# Shaping a minibinder for a YopX domain protein

The target is a YopX protein domain-containing protein from Eubacteriales, or possibly one domain of it: MSVSGNIPSRKGFYVGDICYVLGDELYHNVWGKWYGYKDGIFKDPKTHLHFAVAGTAYGDGCYLGNDGSEFPVDAGVIGLVPLELVGKYDGLEYGKVVEVPGIAYFKSEGGKFEVELPNGEDLLIDTEG

We start from a 63-residue minibinder: SPFTPEAKELLQRLEDLKADYRENGMTKDLRARLGEALLEAYANPDNEEVLERIEEFVRDEAQ

The two are predicted to dock like this:
């Protein structure tokens, strides 16, 4: 299973478990009820912006990025969220934040996450270990 | 023309970037150049239509 795509933002991006940052409407009604909590790239109908999400290889845990960042996971997923779509700002501390507008690339395959951020960083999170 | 030279340049650049996408797909260089155009359009509110076209292209065609 593979998820990949390009996501624009005017504000920047969060990388990490989306349960920490998506508000109840976007998480439960859009990602949940409408899209079935599935892996993919999904549109918020209010803003027309997209976010990406995919399952980790072993569900919940704390995974390590190639830059030494730690990614605690409580909903078994890692995603890429434009900062415009953040509804729970206290949750930003649980992931990586890049406050640079532009276009990010997200790819997930077999629990290996590749994120190309608009500040030039390439983040790799291998949840298979 | 009522359009500023900046807006005309950005529209032409977007057309050139779309042509590059059709030939080569979304490369890392193309993503960076689209991001630069997005930032330039975002910096000036007179370019809102150009900004919307860049965002639409990325969301709908180059996804």
């Amino acid at each position: 299973m593979s998820v990949s795509g390009n996501i624009p933002s005017r504000k920047g991006f969060y990388v990490g478990d989306i349960c920490y940052v998506l508000g109840d409407e976007l998480y439960h009604n859009v990602w949940g009820k409408w899209y079935g909590y599935k892996d993919g790239i999904f549109k918020d109908p209010k803003t027309h912006l997209h976010f990406a999400v995919a399952g980790t290889a072993y569900g919940d845990g704390c995974y390590l990025g190639n830059d030494g960042s730690e990614f605690p996971v409580d909903a078994g997923v890692i995603g890429l969220v434009p900062l415009e779509l953040v509804g729970k700002y206290d949750g930003l501390e649980y992931g990586k934040v890049v406050e640079v507008p532009g276009i990010a690339y997200f790819k997930s395959e077999g629990g290996k996450f590749e994120v190309e951020l608009p500040n030039g960083e390439d983040l790799l999170i291998d949840t298979e270990g | 023309s009522p359009f500023t030279p900046e807006a005309k340049e950005l529209l032409q650049r977007l057309e050139d970037l779309k042509a590059d996408y059709r030939e080569n797909g979304m490369t890392k260089d193309l993503r960076a150049r689209l991001g630069e155009a997005l930032l330039e359009a975002y910096a000036n509110p007179d370019n809102e239509e150009v900004l919307e076209r860049i965002e639409e292209f990325v969301r709908d065609e180059a996804q």

The site is mostly strand. The target offers nonpolar surface at P8, I103 and Y105, hydrogen bonding at N6, and a patch formed by H48, L49 and H50. Its E116 and D122 are acidic, while its loops contribute P101 and the positively charged R10. The binder meets this surface mainly with helices 2 and 3.

Every structure and binding outcome here is a computed prediction, not a measurement. Each step modifies the best design so far, and substitutions are always in the binder.

## 1. V58→F

We begin on helix 3 with V58→F, where valine rests against target N6, P8 and I103. The variant ranks far lower. Phenylalanine loses target N6, and neighboring binder R59 loses its contacts too, suggesting that the ring is too bulky here.

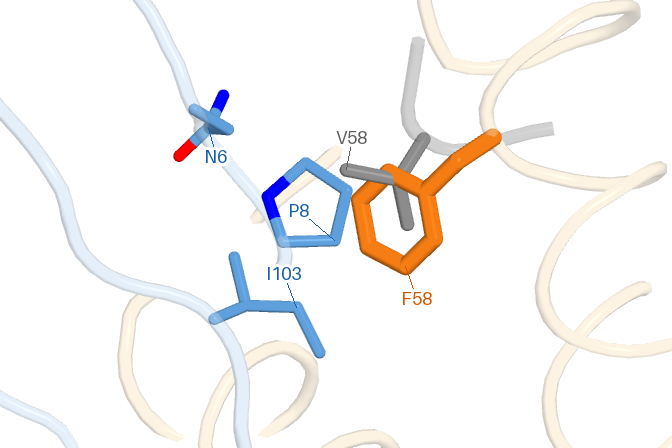
V58→F beside target N6, P8 and I103, with the old side chain gray, the new one orange and target residues blue. In every panel, a dashed line is a polar contact in that particular model; some don't hold up in repeat predictions, and the text doesn't count them.

## 2. R33→K and R59→Y

R33→K changes a helix 2 residue with no lasting target contact. R59→Y replaces an arginine that touches target P8, H48 and H50 and hydrogen-bonds to the H48 backbone. The ranking is essentially unchanged, so we keep neither. Tyrosine gives up target H48 but retains P8 and H50, perhaps an even trade.

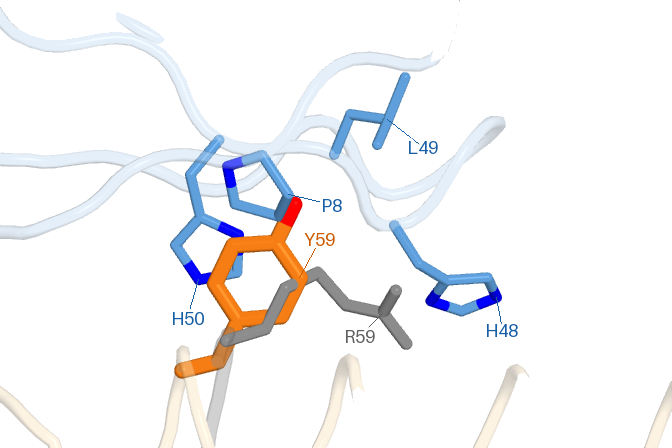
R59→Y with target P8, H48, L49 and H50.

## 3. V58→S

V58→S puts a small polar group where valine meets target N6, P8 and I103. This is expected to reduce affinity sharply. Serine only grazes those residues, and binder R59 loses its hydrogen bond. Taken with phenylalanine, this suggests a need for a compact hydrophobic side chain.

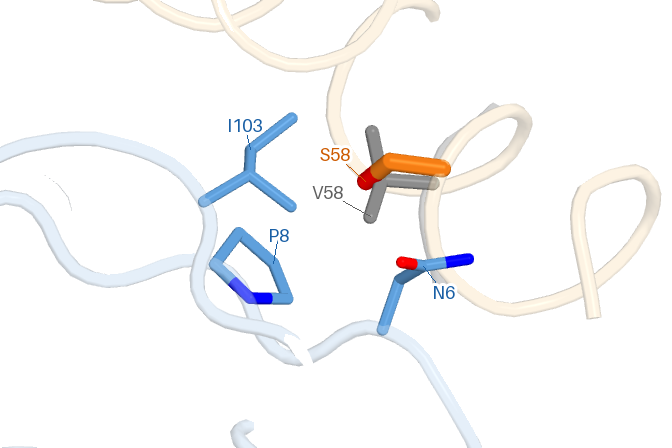
V58→S with target N6, P8 and I103.

## 4. L39→A and R59→Y

L39→A shortens a helix 2 leucine lying against target P101, while R59→Y again replaces the arginine beside target P8, H48 and H50. The pair greatly outperforms the starting design in silico, and we carry both forward.

Alanine still touches target P101, and tyrosine now covers target L49 as well as P8 and H50. Since step 2 brings no gain, the smaller residue at 39 may let the ring settle better, but neither substitution is tested alone.

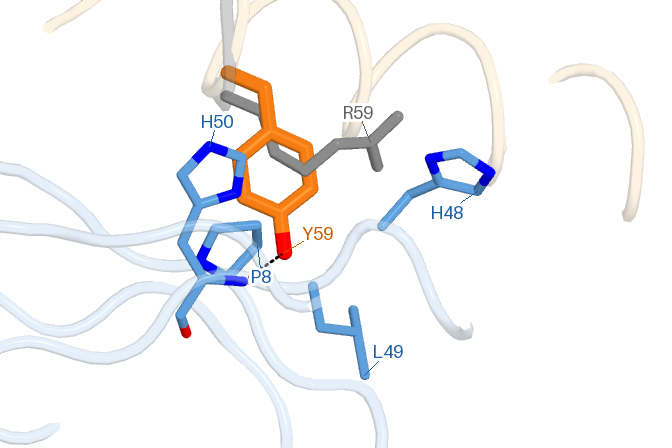
R59→Y among target P8, H48, L49 and H50.

## 5. M26→E and Q63→E

Now take two loop positions, with M26→E and Q63→E. Methionine leans on target N6, and glutamine hydrogen-bonds to its backbone. The result ranks far lower, and the binder cannot be placed reliably. Added negative charge may disrupt the contacts around target N6, though either substitution could be responsible.

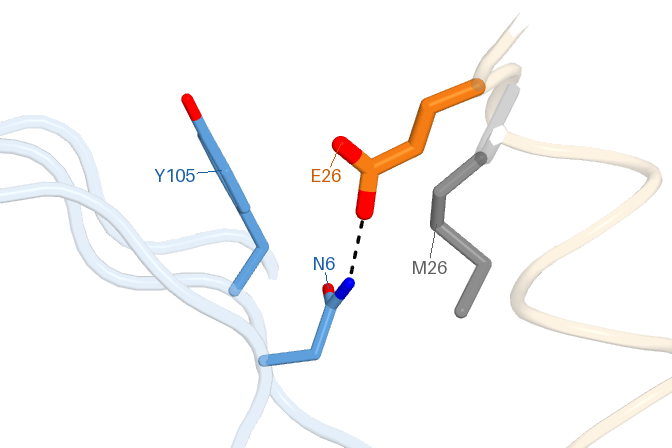
M26→E near target N6 and Y105.

## 6. Y42→V

On helix 2, Y42→V replaces a ring that lies against target R10. This is expected to enhance affinity, and it joins the best design so far. Valine keeps that contact, while binder E55 gains one with target P8. The smaller side chain plausibly lets helix 3 sit closer.

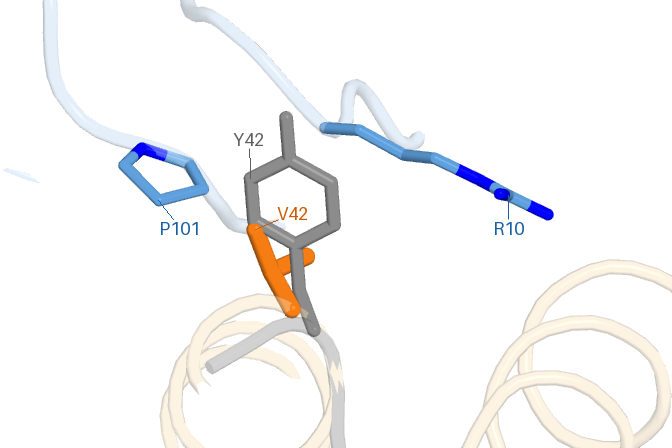
Y42→V with target R10 and P101.

## 7. R31→L and E55→L

R31→L replaces a helix 2 arginine that hydrogen-bonds to target N6, lies across I103 and Y105, and forms a salt bridge with E116. E55→L replaces a helix 3 glutamate that touches target P8 and pairs with R10.

The variant underperforms badly in silico. Binder L31 reaches only target N6, and L55 only target P8, while binder M26, K28 and V58 also lose contacts. Removing the salt bridges probably accounts for much of the cost.

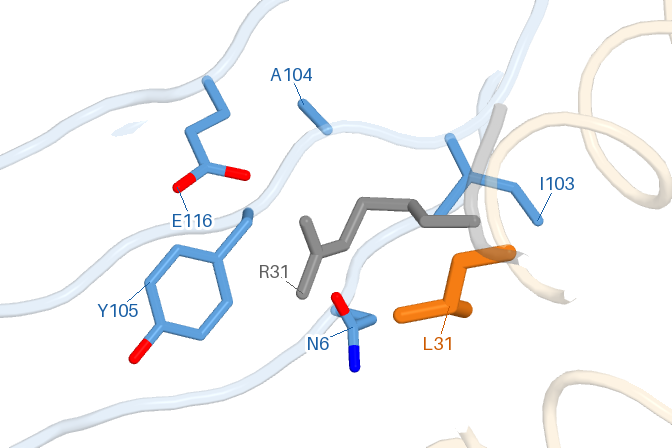
R31→L with target N6, I103, Y105 and E116.

## 8. G35→M and A62→N

G35→M adds a side chain where helix 2 skims target P101, G102 and I103. A62→N changes a loop residue whose backbone hydrogen-bonds to target N6. Together they rank far lower.

Methionine reaches target G102, I103 and P118, and asparagine engages target G5 and N6. But binder K28 loses target E116 and D122, and binder M26 loses N6. The added bulk seems to displace existing interactions.

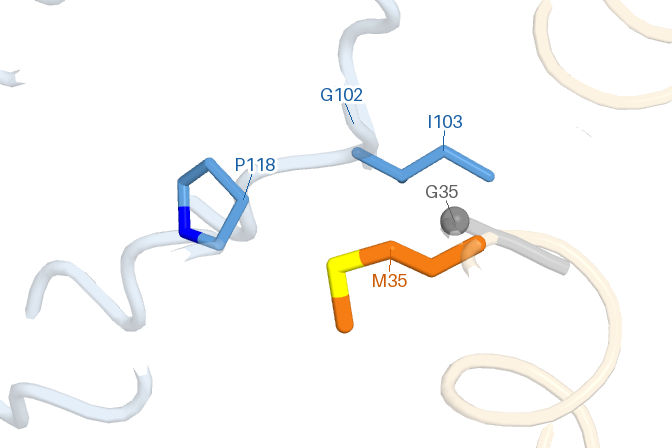
G35→M with target G102, I103 and P118.

## 9. L38→T and L51→G

L38→T alters a helix 2 leucine that lightly brushes target residues 8–10 and 101–103. L51→G removes a helix 3 side chain resting on target R10. We expect reduced affinity from this pair.

Threonine meets target P101 and G102, but glycine hardly reaches R10. Binder E48 loses its salt bridge to that arginine, and binder E55 comes near the like charge of target E84. Glycine may both remove support and loosen the helix.

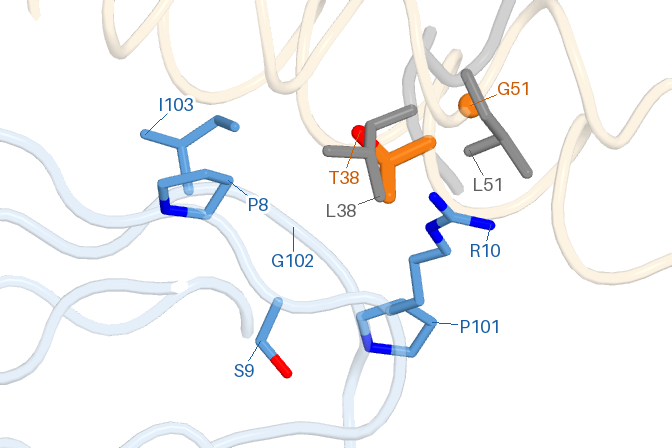
L38→T and L51→G with target P8, R10, P101, G102 and I103.

## 10. L34→H and G35→D

L34→H and G35→D change neighbors on helix 2: the leucine contacts target I103, and the glycine sits just off target residues 101–103. This design ranks far lower, with no dependable binding arrangement. Burying polar or charged groups against this largely nonpolar patch is a likely cause.

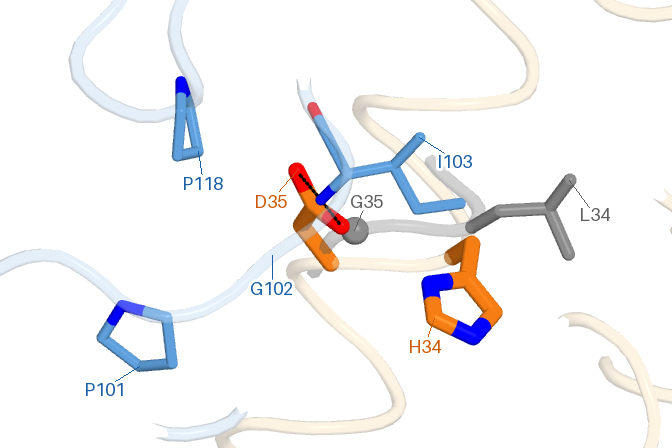
L34→H and G35→D with target P101, G102, I103 and P118.

## 11. R31→K and L34→M

R31→K changes the arginine serving target N6, I103, Y105 and E116, and L34→M changes the leucine on target I103. The variant performs comparably in silico and is not kept. Lysine loses the hydrogen bond to target N6 but holds the rest, and methionine still touches I103. Preserving charge and hydrophobic character appears sufficient here.

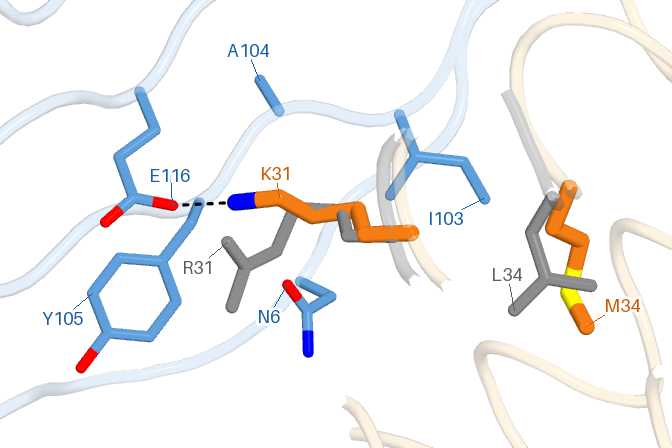
R31→K and L34→M with target N6, I103, Y105 and E116.

## 12. K28→R and R31→K

K28→R replaces a helix 2 lysine that touches target E116 and pairs with D122. R31→K again replaces the arginine spanning target N6, I103, Y105 and E116. Predicted affinity stays about level, and we keep neither. Binder R28 bridges both target acids, while K31 retains only target I103 and E116, so gains and losses may cancel.

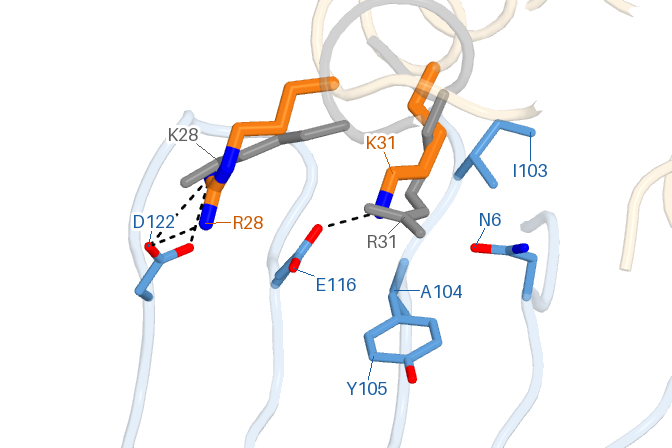
K28→R and R31→K with target N6, I103, Y105, E116 and D122.

## 13. M26→T and R31→H

M26→T shortens the loop residue on target N6, and R31→H replaces the arginine that reaches target N6, I103, Y105 and E116. The combination underperforms in silico. Threonine scarcely reaches target N6, and histidine touches N6 and I103 without a salt bridge. Like leucine, it probably lacks the reach and charge for target E116.

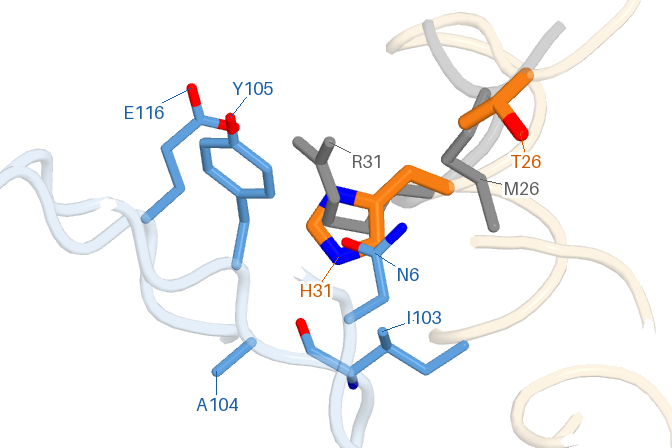
M26→T and R31→H with target N6, I103, Y105 and E116.

## 14. R31→K and Q63→L

Here R31→K, at the arginine linking target N6 and E116, comes with Q63→L, at the glutamine bonded to the target N6 backbone. A large reduction in affinity is predicted.

Lysine keeps target N6 and E116 but loses I103 and Y105. Leucine moves to target H50, and binder Y59 loses a hydrogen bond to that residue's backbone. Because lysine is tolerated in steps 11 and 12, suspicion falls on the leucine or the combination.

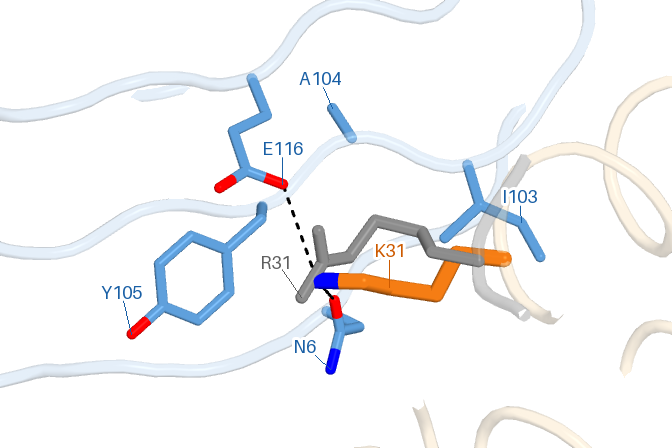
R31→K with target N6, I103, Y105 and E116.

## 15. A39→D and Y59→E

A39→D changes the alanine against target P101. Y59→E replaces the tyrosine that covers target P8, L49 and H50 and bonds to the H50 backbone. The design ranks far lower, and its position on the target is uncertain. Carboxylates are costly to strip of water, so they presumably suit these packing sites poorly.

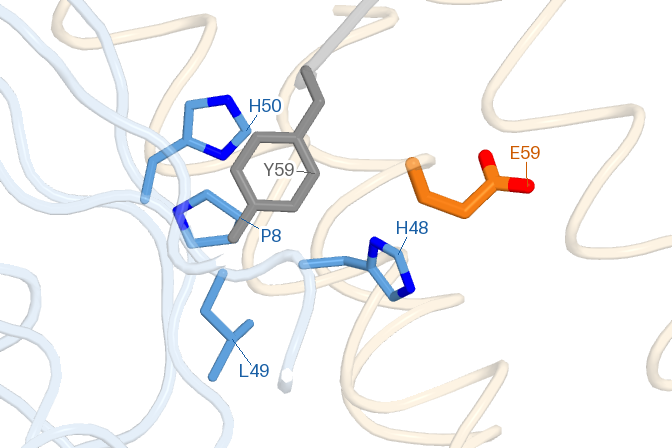
Y59→E, overlaid on the earlier design's pose, with target P8, H48, L49 and H50.

## 16. D20→E and L38→I

D20→E is on helix 1, with no persistent target contact. L38→I reshapes the leucine that only skims target residues 8–10 and 101–103. This pair outperforms the best design so far in silico, and both are carried forward.

Isoleucine sits against target G102 and I103, although binder V58 loses I103. The backbone of binder Q63 also gains a hydrogen bond to target N6. Binder E20 still makes no regular contact, making isoleucine the likelier contributor, though it is not tested alone.

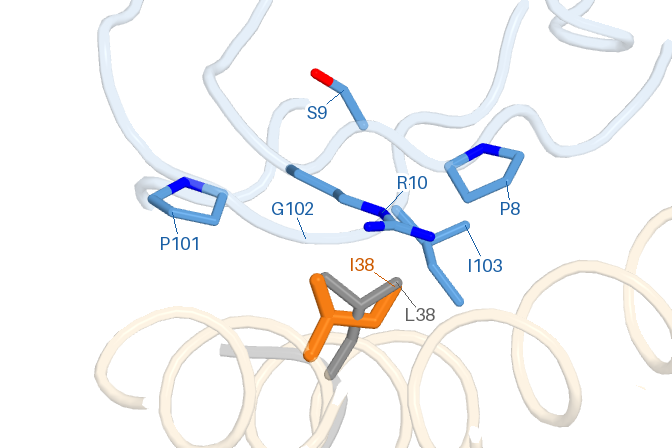
L38→I with target P8, R10, P101, G102 and I103.

## 17. L34→V and E55→D

L34→V shortens the leucine on target I103, and E55→D shortens the glutamate that touches target P8 and pairs with R10. The variant ranks lower. Valine keeps its contact and aspartate its salt bridge, but aspartate no longer reaches target P8, and binder M26 and Q63 lose contacts with target N6. Length seems to matter alongside chemistry.

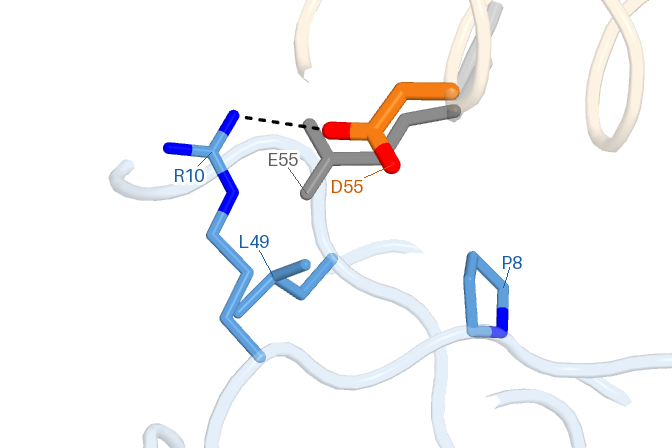
E55→D with target P8, R10 and L49.

## 18. L51→E

L51→E puts an acid where leucine lies against target R10. It is expected to reduce affinity. Glutamate keeps the contact and forms a salt bridge, but binder E48 loses its own, and a binder Q63 hydrogen bond disappears. The acids may simply compete for the same arginine.

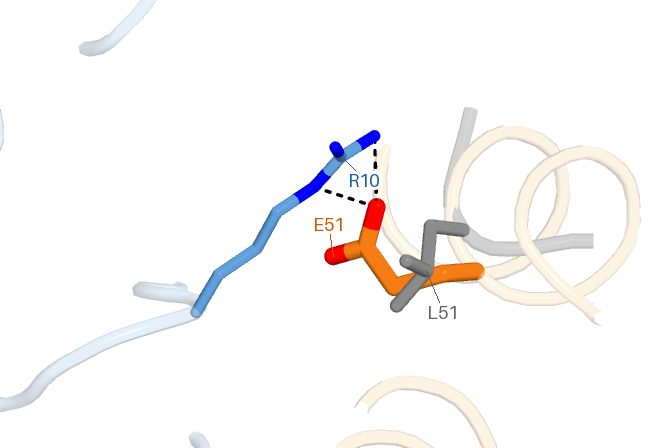
L51→E beside target R10.

## 19. L34→Y and Q63→H

L34→Y enlarges the residue on target I103, and Q63→H replaces the terminal residue that hydrogen-bonds with target N6. The pair underperforms in silico. Tyrosine still meets target I103, but histidine only brushes G5 and N6, and binder M26 loses its contact. A looser hold on target N6 is a plausible explanation.

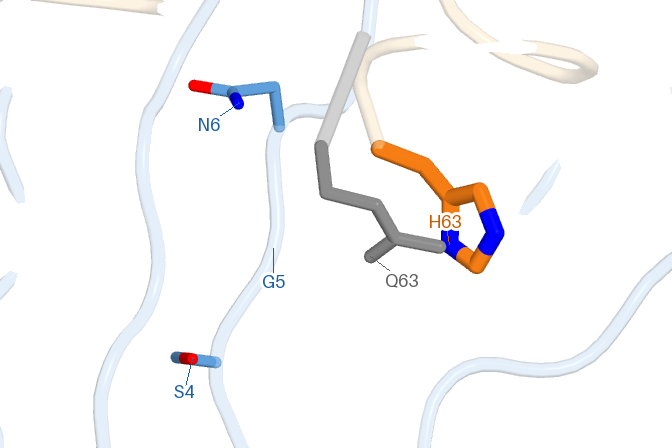
Q63→H with target S4, G5 and N6.

## What this target wants

The best design overall comes from step 16 and carries D20→E, L38→I, L39→A, Y42→V and R59→Y. It ranks far higher than the start, with a confidently predicted interface.

Its sequence is: SPFTPEAKELLQRLEDLKAEYRENGMTKDLRARLGEAIAEAVANPDNEEVLERIEEFVYDEAQ

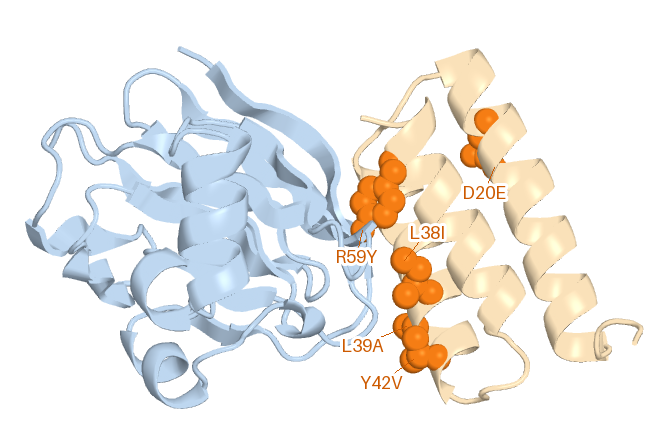
The final complex, with the target pale blue, the binder pale orange and side chains that differ from the start as orange spheres.

At the center, the predictions favor medium-sized hydrophobic side chains: binder L34 and I38 against target I103, and binder V58 against target N6 and P8. They favor tyrosine at binder 59, over target P8, L49 and H50, in combination with alanine at 39. Valine is preferred to tyrosine at 42, and glycine remains the best-supported choice at 35.

Around that center, they favor long, positive side chains at binder 28 and 31, facing target D122 and E116. Target R10 is best served by binder glutamates at 48 and 55, with leucine at 51 between them. Binder M26 and Q63 help hold target N6.

The predictions argue against a bulky ring or a small polar residue at 58, and against another acid at 51. With less certainty, since the substitutions come in pairs, they also discourage placing acids on the nonpolar patches, removing the salt bridges, and disturbing the loops around target N6.